User: How does a nanobody grip a surface where aromatic rings, which favor burial, sit among charged and polar groups that need water or a partner? My target is a glutamine cyclotransferase from Alphaproteobacteria.

Target sequence: MLDLKTLALAAVVGLSPLSTAQAQAVAPPVEVADVTRYGYRVVKIYPHDPKAFTEGLFFLDDALYESTGMNGESVIRKVDLDTGKVERQFDMAPEYFGEGIAPWKDRIIGLTWKHGKAFVLDRHSFRSEGNLSYTGEGWGLTHDNQNLIMSDGTDRLRILDPDNFNVVREVPVTIRGKSLDYINELEWIDGAIYANIWQTDYIVRIDPQSGVVTGVIDLSGLLSYAPRPVGNVDVLNGIAYDPRRKRLFVTGKYWPALFEIELVAPTAQ

Starting nanobody: QLQLVESGGGLVQAGGSMRLSCAASRNIRQYIVGWHRQAPGKQRELVAKILSDRTEYADSVKGRFTISRDNTKNTVYLQMNSLKVEDTAVYYCAAYFPVEAETYWGQGTQVTVSS

This is the structural model for those sequences.
Amino acid sequence: MLDLKTLALAAVVGLSPLSTAQAQAVAPPVEVADVTRYGYRVVKIYPHDPKAFTEGLFFLDDALYESTGMNGESVIRKVDLDTGKVERQFDMAPEYFGEGIAPWKDRIIGLTWKHGKAFVLDRHSFRSEGNLSYTGEGWGLTHDNQNLIMSDGTDRLRILDPDNFNVVREVPVTIRGKSLDYINELEWIDGAIYANIWQTDYIVRIDPQSGVVTGVIDLSGLLSYAPRPVGNVDVLNGIAYDPRRKRLFVTGKYWPALFEIELVAPTAQ
Amino acid sequence: QLQLVESGGGLVQAGGSMRLSCAASRNIRQYIVGWHRQAPGKQRELVAKILSDRTEYADSVKGRFTISRDNTKNTVYLQMNSLKVEDTAVYYCAAYFPVEAETYWGQGTQVTVSS
């Protein structure tokens, strides 16, 4: 039972009737916050299956885990980072469109786009251990070590109980005081939520409590570093983080490469 | 700073067809582009929007209107068929860039459907 205690407003008392009325209202936080704009530097390029319609990605115990979409082609798989070799795979039935994945203890949880169904796998054997249910669409999934965090393409993140998928809390996401839609693949990095914004070359950093975007990462031009001609590719999607070595990985749908990057803080240029 | 210029509006008889164009001053690949309309005395409403891999339509125009995009010309189109008097409005092109949470609007083009 996670209980967000919403404190009654911190009243800002003015000296007019309108100011007094405003001071007693409980308003949602509307913040105009500084948003740090990051560039990137490519540290290393790894193989990535150019047939993978990447919908989920995470790094755990020196292995990469990836989920892919498209009906009839959706899988969850364990991949060797350096070689791209698939070491283990779970095939979804043809009617499902795979979406985000996250580890939870000894399990992998994988969403589907429109069926309101999450697969639960044993993380080591990839044997199915049942399903969980949710309403609406499922896009990205991660966890903060206490709860699952799910996106569905809207401006809201669902904080879920990992045992039953009950919604504990919804977090509205804002950037410079305005709603931010199209939140896609997710990753938990050093106490913050990182998210692909569907259709764009951007990843945003989100404060998990307030939902306020604190940083943006402009990955424009990243594909031009790929060692092969870029053919039929789709959008940027997929974020994985290795916390032991502080390595950040990104890729995209049908991309022929997976990139290890470092964020570059804004300076001259 | 993105500029949008609509064209193609005018007078058309009910049952007729018309195509609106929205020319953008720069590349719009990462933008969500839509057509909105505002009839006299009514609020502006979304008519259609186009993303990289799908289109969405208001129920009132579904099956009659088609939105399309040509990124090489930085242009978005609205093909309007089987026009009704109720479609009379000023039509606005809008481009939304999610990460900046900014919407850019054109000045609008009048569409008048006569019975």
């Amino acid at each position: 039972m996670l209980d967000l205690k919403t404190l009654a407003l911190a009243a800002v008392v003015g000296l007019s009737p309108l100011s007094t009325a405003q001071a007693q209202a409980v308003a949602p936080p509307v913040e105009v916050a500084d948003v740090t704009r990051y560039g990137y530097r490519v540290v290393k390029i790894y193989p990535h299956d150019p047939k993978a319609f990447t919908e989920g990605l995470f790094f755990l115990d020196d292995a990469l885990y990836e989920s892919t979409g498209m009906n009839g082609e959706s899988v969850i798989r364990k991949v060797d980072l350096d070689t791209g070799k698939v070491e283990r795979q779970f095939d979804m039935a043809p009617e499902y469109f795979g979406e985000g994945i996250a580890p939870w203890k000894d399990r992998i949880i994988g969403l589907t786009w429109k069926h309101g169904k999450a697969f639960v796998l044993d993380r080591h054997s990839f044997r199915s251990e049942g399903n969980l249910s949710y309403t609406g669409e499922g896009w990205g999934l991660t966890h903060d070590n206490q709860n699952l965090i799910m996106s569905d393409g809207t401006d809201r993140l669902r904080i879920l109980d990992p045992d039953n998928f009950n919604v504990v809390r919804e977090v509205p996401v804002t950037i410079r005081g305005k709603s931010l839609d199209y939140i896609n693949e997710l990753e938990w990095i050093d106490g913050a939520i990182y998210a692909n914004i569907w259709q764009t070359d951007y990843i945003v950093r989100i404060d998990p409590q307030s939902g306020v975007v604190t940083g943006v990462i402009d990955l424009s031009g990243l594909l031009s570093y790929a060692p092969r001609p870029v053919g039929n590719v789709d959008v940027l999607n997929g974020i994985a983080y290795d916390p032991r070595r502080k390595r950040l990985f990104v890729t995209g749908k049908y991309w022929p490469a997976l990139f290890e990057i470092e964020l570059v803080a804004p300076t001259a240029q | 700073q993105l500029q949008l210029v609509e064209s193609g509006g005018g007078l058309v008889q009910a049952g007729g067809s018309m195509r609106l164009s929205c020319a953008a001053s720069r590349n719009i690949r990462q933008y969500i582009v839509g057509w909105h309309r505002q009839a006299p005395g009514k609020q502006r409403e979304l008519v259609a929007k186009i993303l990289s891999d799908r289109t969405e339509y208001a129920d009132s125009v579904k099956g009659r209107f088609t939105i399309s995009r040509d990124n090489t010309k930085n242009t978005v189109y609205l093909q309007m068929n089987s026009l009704k008097v109720e479609d009379t409005a000023v039509y606005y092109c809008a481009a939304y860039f999610p990460v900046e949470a900014e919407t850019y609007w054109g000045q609008g083009t009048q569409v008048t459907v006569s019975s």

Reply: It has to cover the rings without stranding the charges, here using all three of its binding loops, CDR1, CDR2 and CDR3. The structures and the effects of every substitution are computed, not measured. Numbering runs sequentially along each chain and follows no antibody scheme.

User: In the binder's CDR2, Ser52 hydrogen-bonds to target Gln199, and in CDR3, Ala101 rests on target Lys178. Would Ser52 to Gly with Ala101 to Leu tighten or loosen the grip?

Reply: Tighten it, by prediction, and this variant becomes the current lead. Gly52 gives up the hydrogen bonds, while Leu101 lies against target Arg176 as well as Lys178. Elsewhere, binder Arg54 gains a salt bridge to target Glu137, binder Pro98 meets target Thr200, and binder Val99 leaves target Ile197. Leucine may cover more nonpolar surface, or glycine may let CDR2 settle, but neither is tested alone.

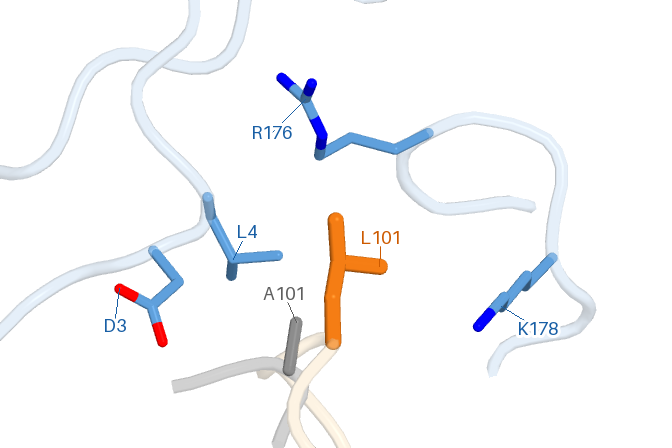
Ala101 to Leu near target Arg176 and Lys178, with the old binder overlaid on the new pose, the old side chain gray, the new one orange and target residues blue. Each close-up shows one of several predicted models, with close polar atoms joined by dashes; the text goes by what most predictions agree on, which may be fewer bonds.

User: Besides that salt bridge, Arg54 in CDR2 leans on target Trp139 and Trp198. Glu100 in CDR3 grazes target Arg37. Does Arg54 to Phe with Glu100 to Asp impair binding?

Reply: Yes, predicted binding is severely impaired, and the binder cannot be placed reliably. Phenylalanine's inability to pair with target Glu137 is a plausible cause, though the shorter acid may contribute.

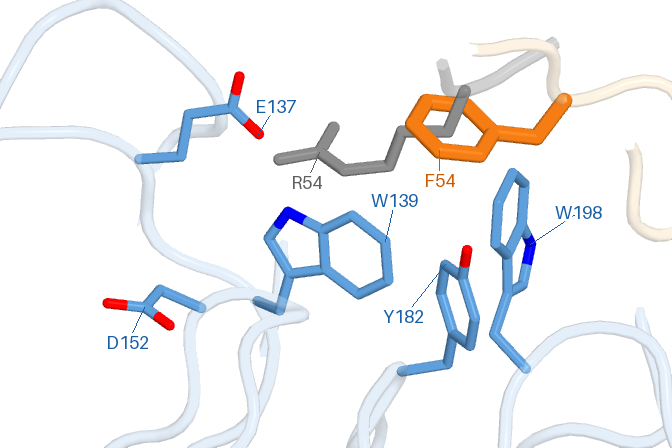
Arg54 to Phe beside target Glu137, Trp139 and Trp198.

User: Gln30 in CDR1 touches target Thr200 and hydrogen-bonds to the backbone and side chain of target Asp201. Binder Leu101 covers target Arg176 and Lys178. Give a verdict on Gln30 to His with Leu101 to Ile: tighter, looser or the same?

Reply: Much looser, as computed. His30 bonds to the backbone of target Gln199 instead, and Ile101 keeps only target Arg176. Losing the Asp201 bonds probably matters, but the two effects cannot be separated.

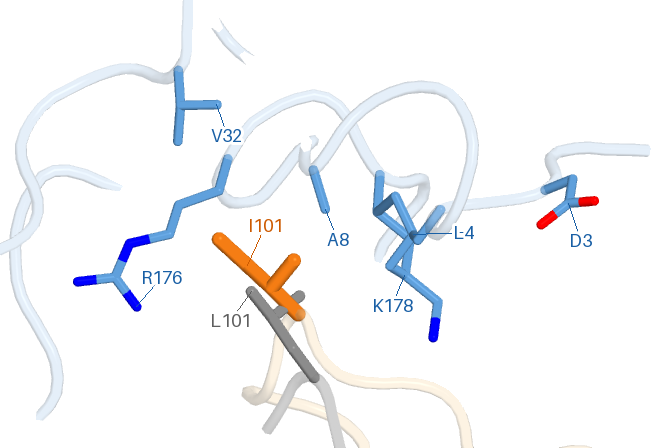
Leu101 to Ile beside target Arg176 and Lys178.

User: In CDR3, Val99 sits against target Leu180 and Tyr202, while Glu102 has no lasting partner. Would Val99 to Pro with Glu102 to Thr be an upgrade?

Reply: No, a large predicted downgrade, with no dependable pose. Proline restricts the backbone and might distort the loop, though threonine could share the blame.

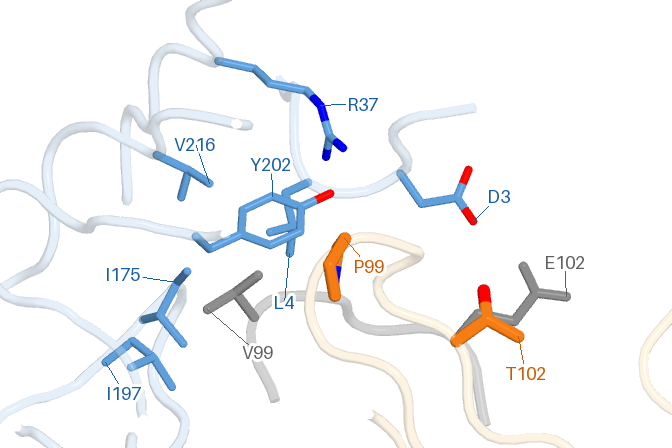
Val99 to Pro and Glu102 to Thr, overlaid on the earlier pose near target Ile197, Tyr202 and Val216.

User: What's the binding verdict on Arg54 to Met alone, replacing the side chain that meets target Glu137, Trp139 and Trp198?

Reply: Unfavorable: weaker binding is expected. Met54 still contacts both tryptophans and adds target Tyr182, but the salt bridge is gone. This suggests that a flexible nonpolar chain does only part of arginine's job.

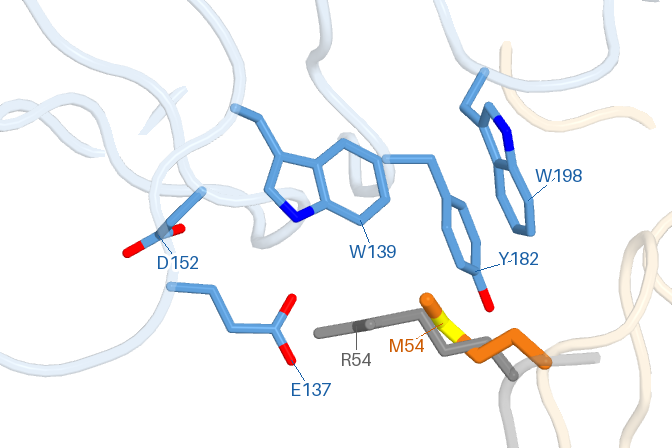
Arg54 to Met among target Glu137, Trp139, Tyr182 and Trp198.

User: Back at the binder's contact with target Thr200 and Asp201, would Gln30 to Ser tighten or loosen the grip?

Reply: Loosen it greatly, according to the prediction, which settles on no clear pose. Serine can form hydrogen bonds, but is probably too short to reach glutamine's partners.

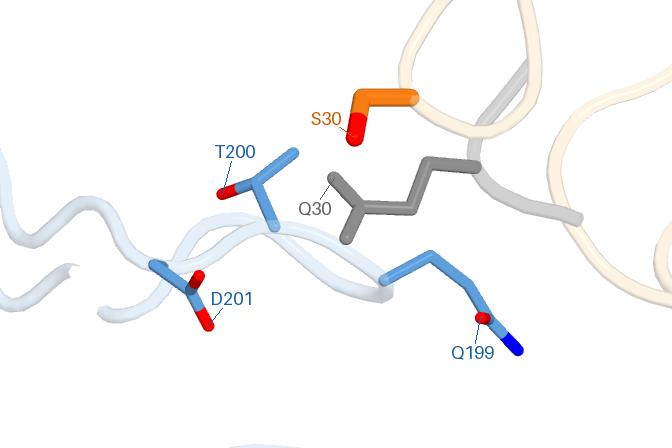
Gln30 to Ser near target Gln199, Thr200 and Asp201.

User: Binder Arg54 spans target Glu137 and the tryptophans, and binder Leu101 lies along target Arg176 and Lys178. Does Arg54 to Gly with Leu101 to Arg impair binding?

Reply: Yes, modelled binding suffers badly, and the placement is uncertain. Glycine removes a well-connected side chain, while the new arginine would bring positive charge toward two basic residues. Either could be responsible.

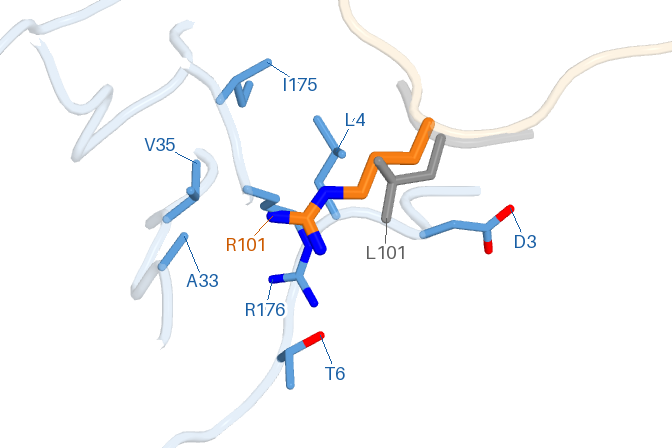
Leu101 to Arg, overlaid on the earlier pose near target Ile175 and Arg176.

User: Leu51 in CDR2 rests on target Tyr182 and Gln199, and binder Gln30 holds target Asp201. Your verdict on Gln30 to Tyr with Leu51 to Asn: tighter, looser or the same?

Reply: Looser in the prediction, and the binder shifts. Tyr30 touches target Thr200 without the Asp201 bonds, and Asn51 only skims target Asp181 and Tyr182. Binder Arg54 trades target Glu137 and Trp198 for a salt bridge to Asp181, and binder Ile32 leaves Tyr182. New CDR3 contacts with target Leu180 and Arg176 apparently fail to compensate.

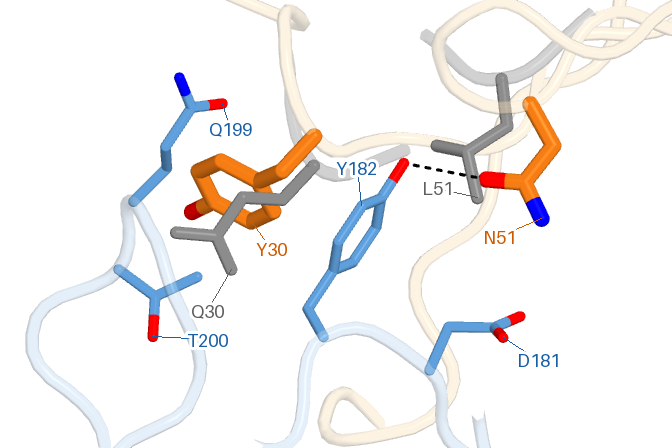
Gln30 to Tyr and Leu51 to Asn near target Asp181, Tyr182 and Thr200, with the old binder overlaid on the new pose.

User: In the current lead, Ile32 of CDR1 presses on target Tyr182, and Asp53 of CDR2 brushes target Trp198. Suppose someone changes Ile32 to Asp and Asp53 to Val. Is that an upgrade?

Reply: No, a steep computed downgrade, with no trustworthy pose. Burying an acid against the tyrosine ring is likely costly, although losing Asp53 could also unsettle CDR2.

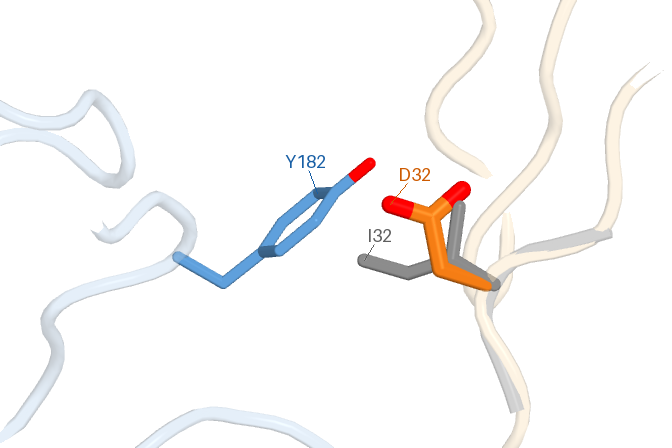
Ile32 to Asp, overlaid on the earlier pose beside target Tyr182.

User: Binder Gly52 makes only glancing contact with target Trp198 and Gln199. What's the binding verdict on Gly52 to Pro?

Reply: Unfavorable: far weaker predicted binding, and no settled placement. Such light contacts do not explain the loss. Proline may forbid a backbone shape that positions the neighboring Leu51 and Arg54.

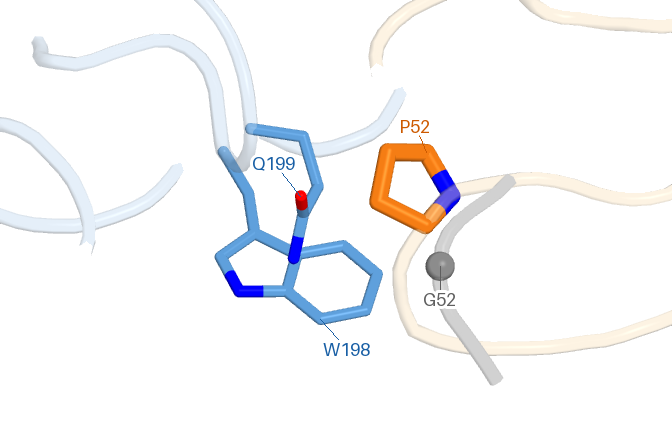
Gly52 to Pro, overlaid on the earlier pose near target Trp198 and Gln199.

User: In CDR1, Arg29 just reaches target Gln199 and Val235, and Ile32 sits on target Tyr182. Would Arg29 to Phe with Ile32 to Leu tighten or loosen the grip?

Reply: Loosen it sharply, as modelled. The binder docks differently, with Phe29 on target Tyr182 and Leu32 faintly touching target Leu2. The new ring may compete for the tyrosine, or leucine may fit it poorly.

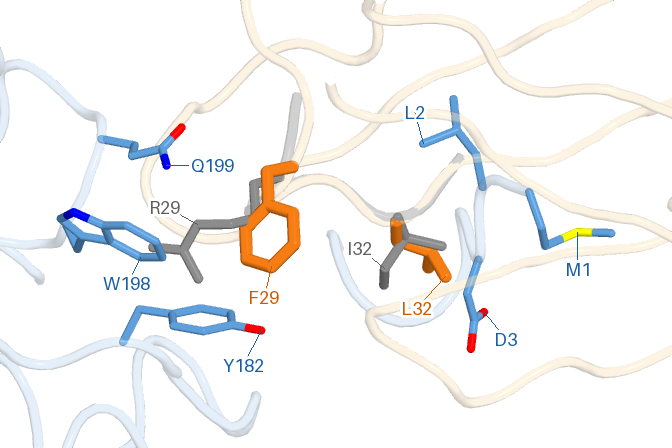
Arg29 to Phe and Ile32 to Leu near target Leu2 and Tyr182, with the old binder overlaid on the new pose.

User: Does Leu51 to Glu, at the binder's contact with target Tyr182 and Gln199, impair binding?

Reply: Yes, binding is predicted to fall a long way, leaving no reliable pose. Glutamate would presumably have to shed water beside the ring, a penalty leucine avoids.

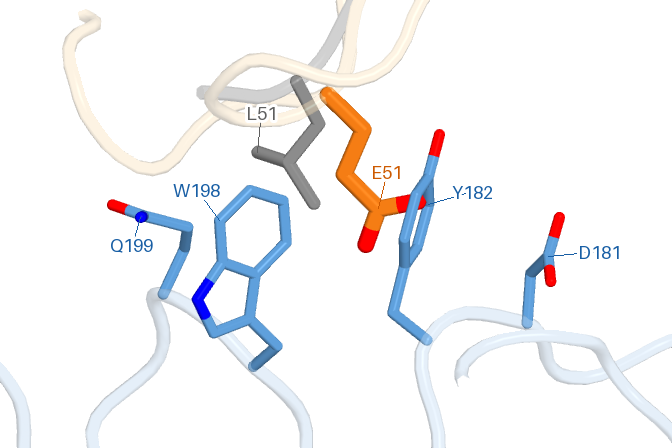
Leu51 to Glu, overlaid on the earlier pose near target Asp181, Tyr182 and Gln199.

User: Binder Ile32 meets target Tyr182, while binder Glu100 hardly engages target Arg37. Give a verdict on Ile32 to Val with Glu100 to His: tighter, looser or the same?

Reply: About the same by prediction, so the current lead stays. Val32 keeps the tyrosine contact, and His100 hydrogen-bonds to the backbone of target Ser179. Valine branches as isoleucine does, which may preserve the fit, though opposing effects could also cancel.

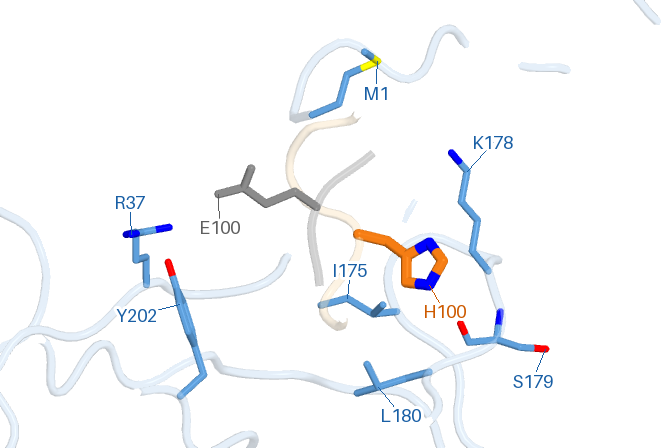
Glu100 to His near target Arg37, Ser179 and Tyr202.

User: Suppose someone changes binder Arg54 to Ile, at its contact with target Glu137, Trp139 and Trp198. Would that be an upgrade?

Reply: No, a major downgrade is expected, and the pose is unresolved. Isoleucine lacks the charge, as methionine does, and its shorter, branched shape may also miss the tryptophans, which would explain the larger loss.

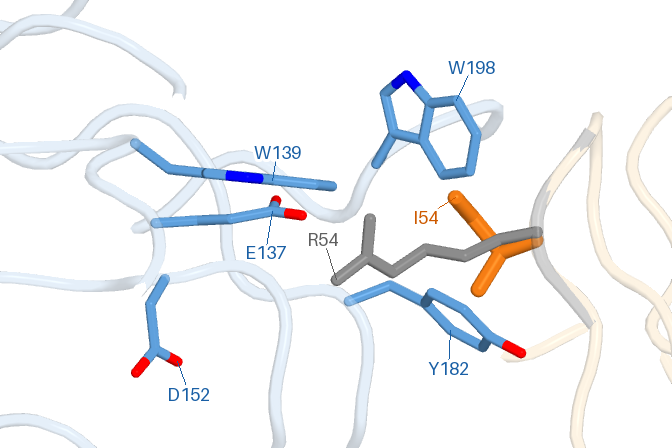
Arg54 to Ile, overlaid on the earlier pose near target Glu137, Trp139 and Trp198.

User: Phe97 in CDR3 lies against target Thr200 and Tyr202, and binder Leu51 against target Tyr182 and Gln199. What's the binding verdict on Leu51 to His with Phe97 to Thr?

Reply: Unfavorable: much weaker computed binding, without a convincing placement. Both substitutions put more polar groups beside tyrosines, probably weakening the packing, but this step cannot apportion the loss.

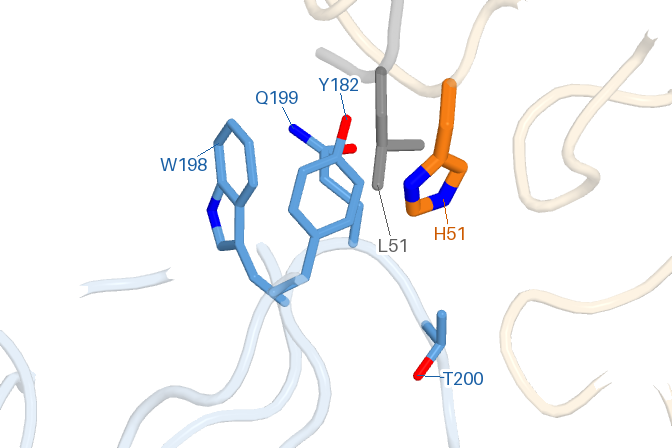
Leu51 to His near target Tyr182, Trp198 and Gln199.

User: Binder Gly52 skims target Trp198 and Gln199, while binder Arg54 engages target Glu137 and both tryptophans. Would Gly52 to Phe with Arg54 to Ile tighten or loosen the grip?

Reply: Loosen it drastically, the prediction says, and no firm pose emerges. Arg54 to Ile is already very damaging alone, so this shows only that phenylalanine does not rescue it.

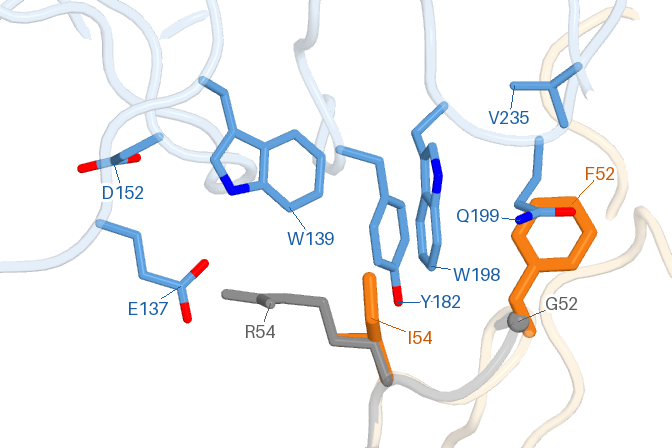
Arg54 to Ile and Gly52 to Phe, overlaid on the earlier pose near target Glu137, Trp198 and Gln199.

User: Does Phe97 to Ile, replacing the binder's ring against target Thr200 and Tyr202, impair binding?

Reply: No, it improves predicted binding and is carried into the current lead. Ile97 keeps target Tyr202 and lets go of Thr200, while binder Glu100 gains a hydrogen bond to Tyr202. A smaller side chain that is still nonpolar may let CDR3 fit more closely around that tyrosine.

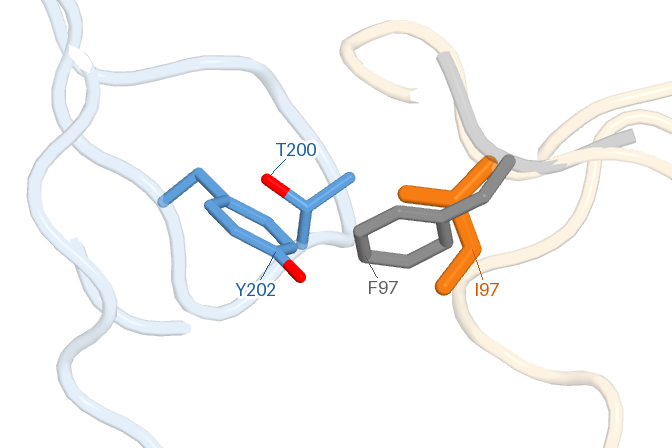
Phe97 to Ile beside target Thr200 and Tyr202.

User: Which design comes out best overall?

Reply: The one carrying Ser52 to Gly, Phe97 to Ile and Ala101 to Leu. It is predicted to bind far better than the start, with a confidently modelled interface.

Final sequence: QLQLVESGGGLVQAGGSMRLSCAASRNIRQYIVGWHRQAPGKQRELVAKILGDRTEYADSVKGRFTISRDNTKNTVYLQMNSLKVEDTAVYYCAAYIPVELETYWGQGTQVTVSS

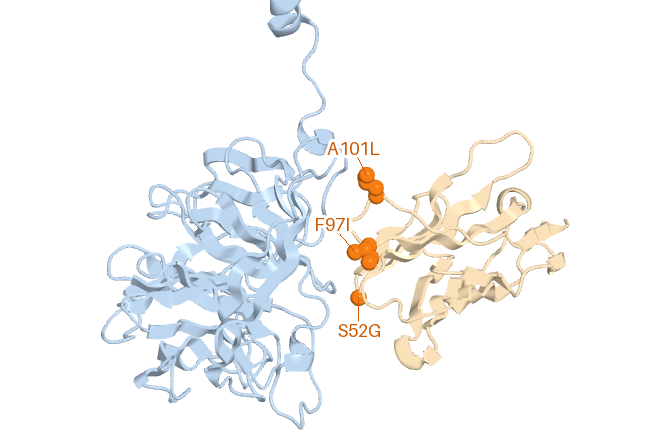
The whole final complex, with the target pale blue, the binder pale orange and the side chains that differ from the start as orange spheres.

User: What does this target want from a binder?

Reply: The predictions favor nonpolar packing on its aromatic rings, flanked by long polar side chains. Single substitutions give the clearest case for binder Arg54, which pairs with target Glu137 while lying on Trp139 and Trp198; binder Gln30, which hydrogen-bonds to target Asp201; and binder Leu51, which covers target Tyr182. Binder position 32 shares that tyrosine and appears to suit isoleucine or valine.

In CDR3, they favor isoleucine over phenylalanine at position 97, against target Tyr202. Binder Pro98 and Val99 extend the packing over target Ile197, Thr200 and Leu180. Binder Glu100 pairs with target Arg37 and bonds to Tyr202, though a variant with histidine there holds level. Binder Leu101, on target Arg176, and Gly52 are supported only as a pair.

The predictions argue against replacing Arg54 with a nonpolar residue, shortening Gln30, or putting an acid at binder position 51 or proline at 52. Less certainly, since the evidence comes from paired substitutions, they also disfavor an acid at 32, a polar residue at 97, proline at 99 and positive charge at 101.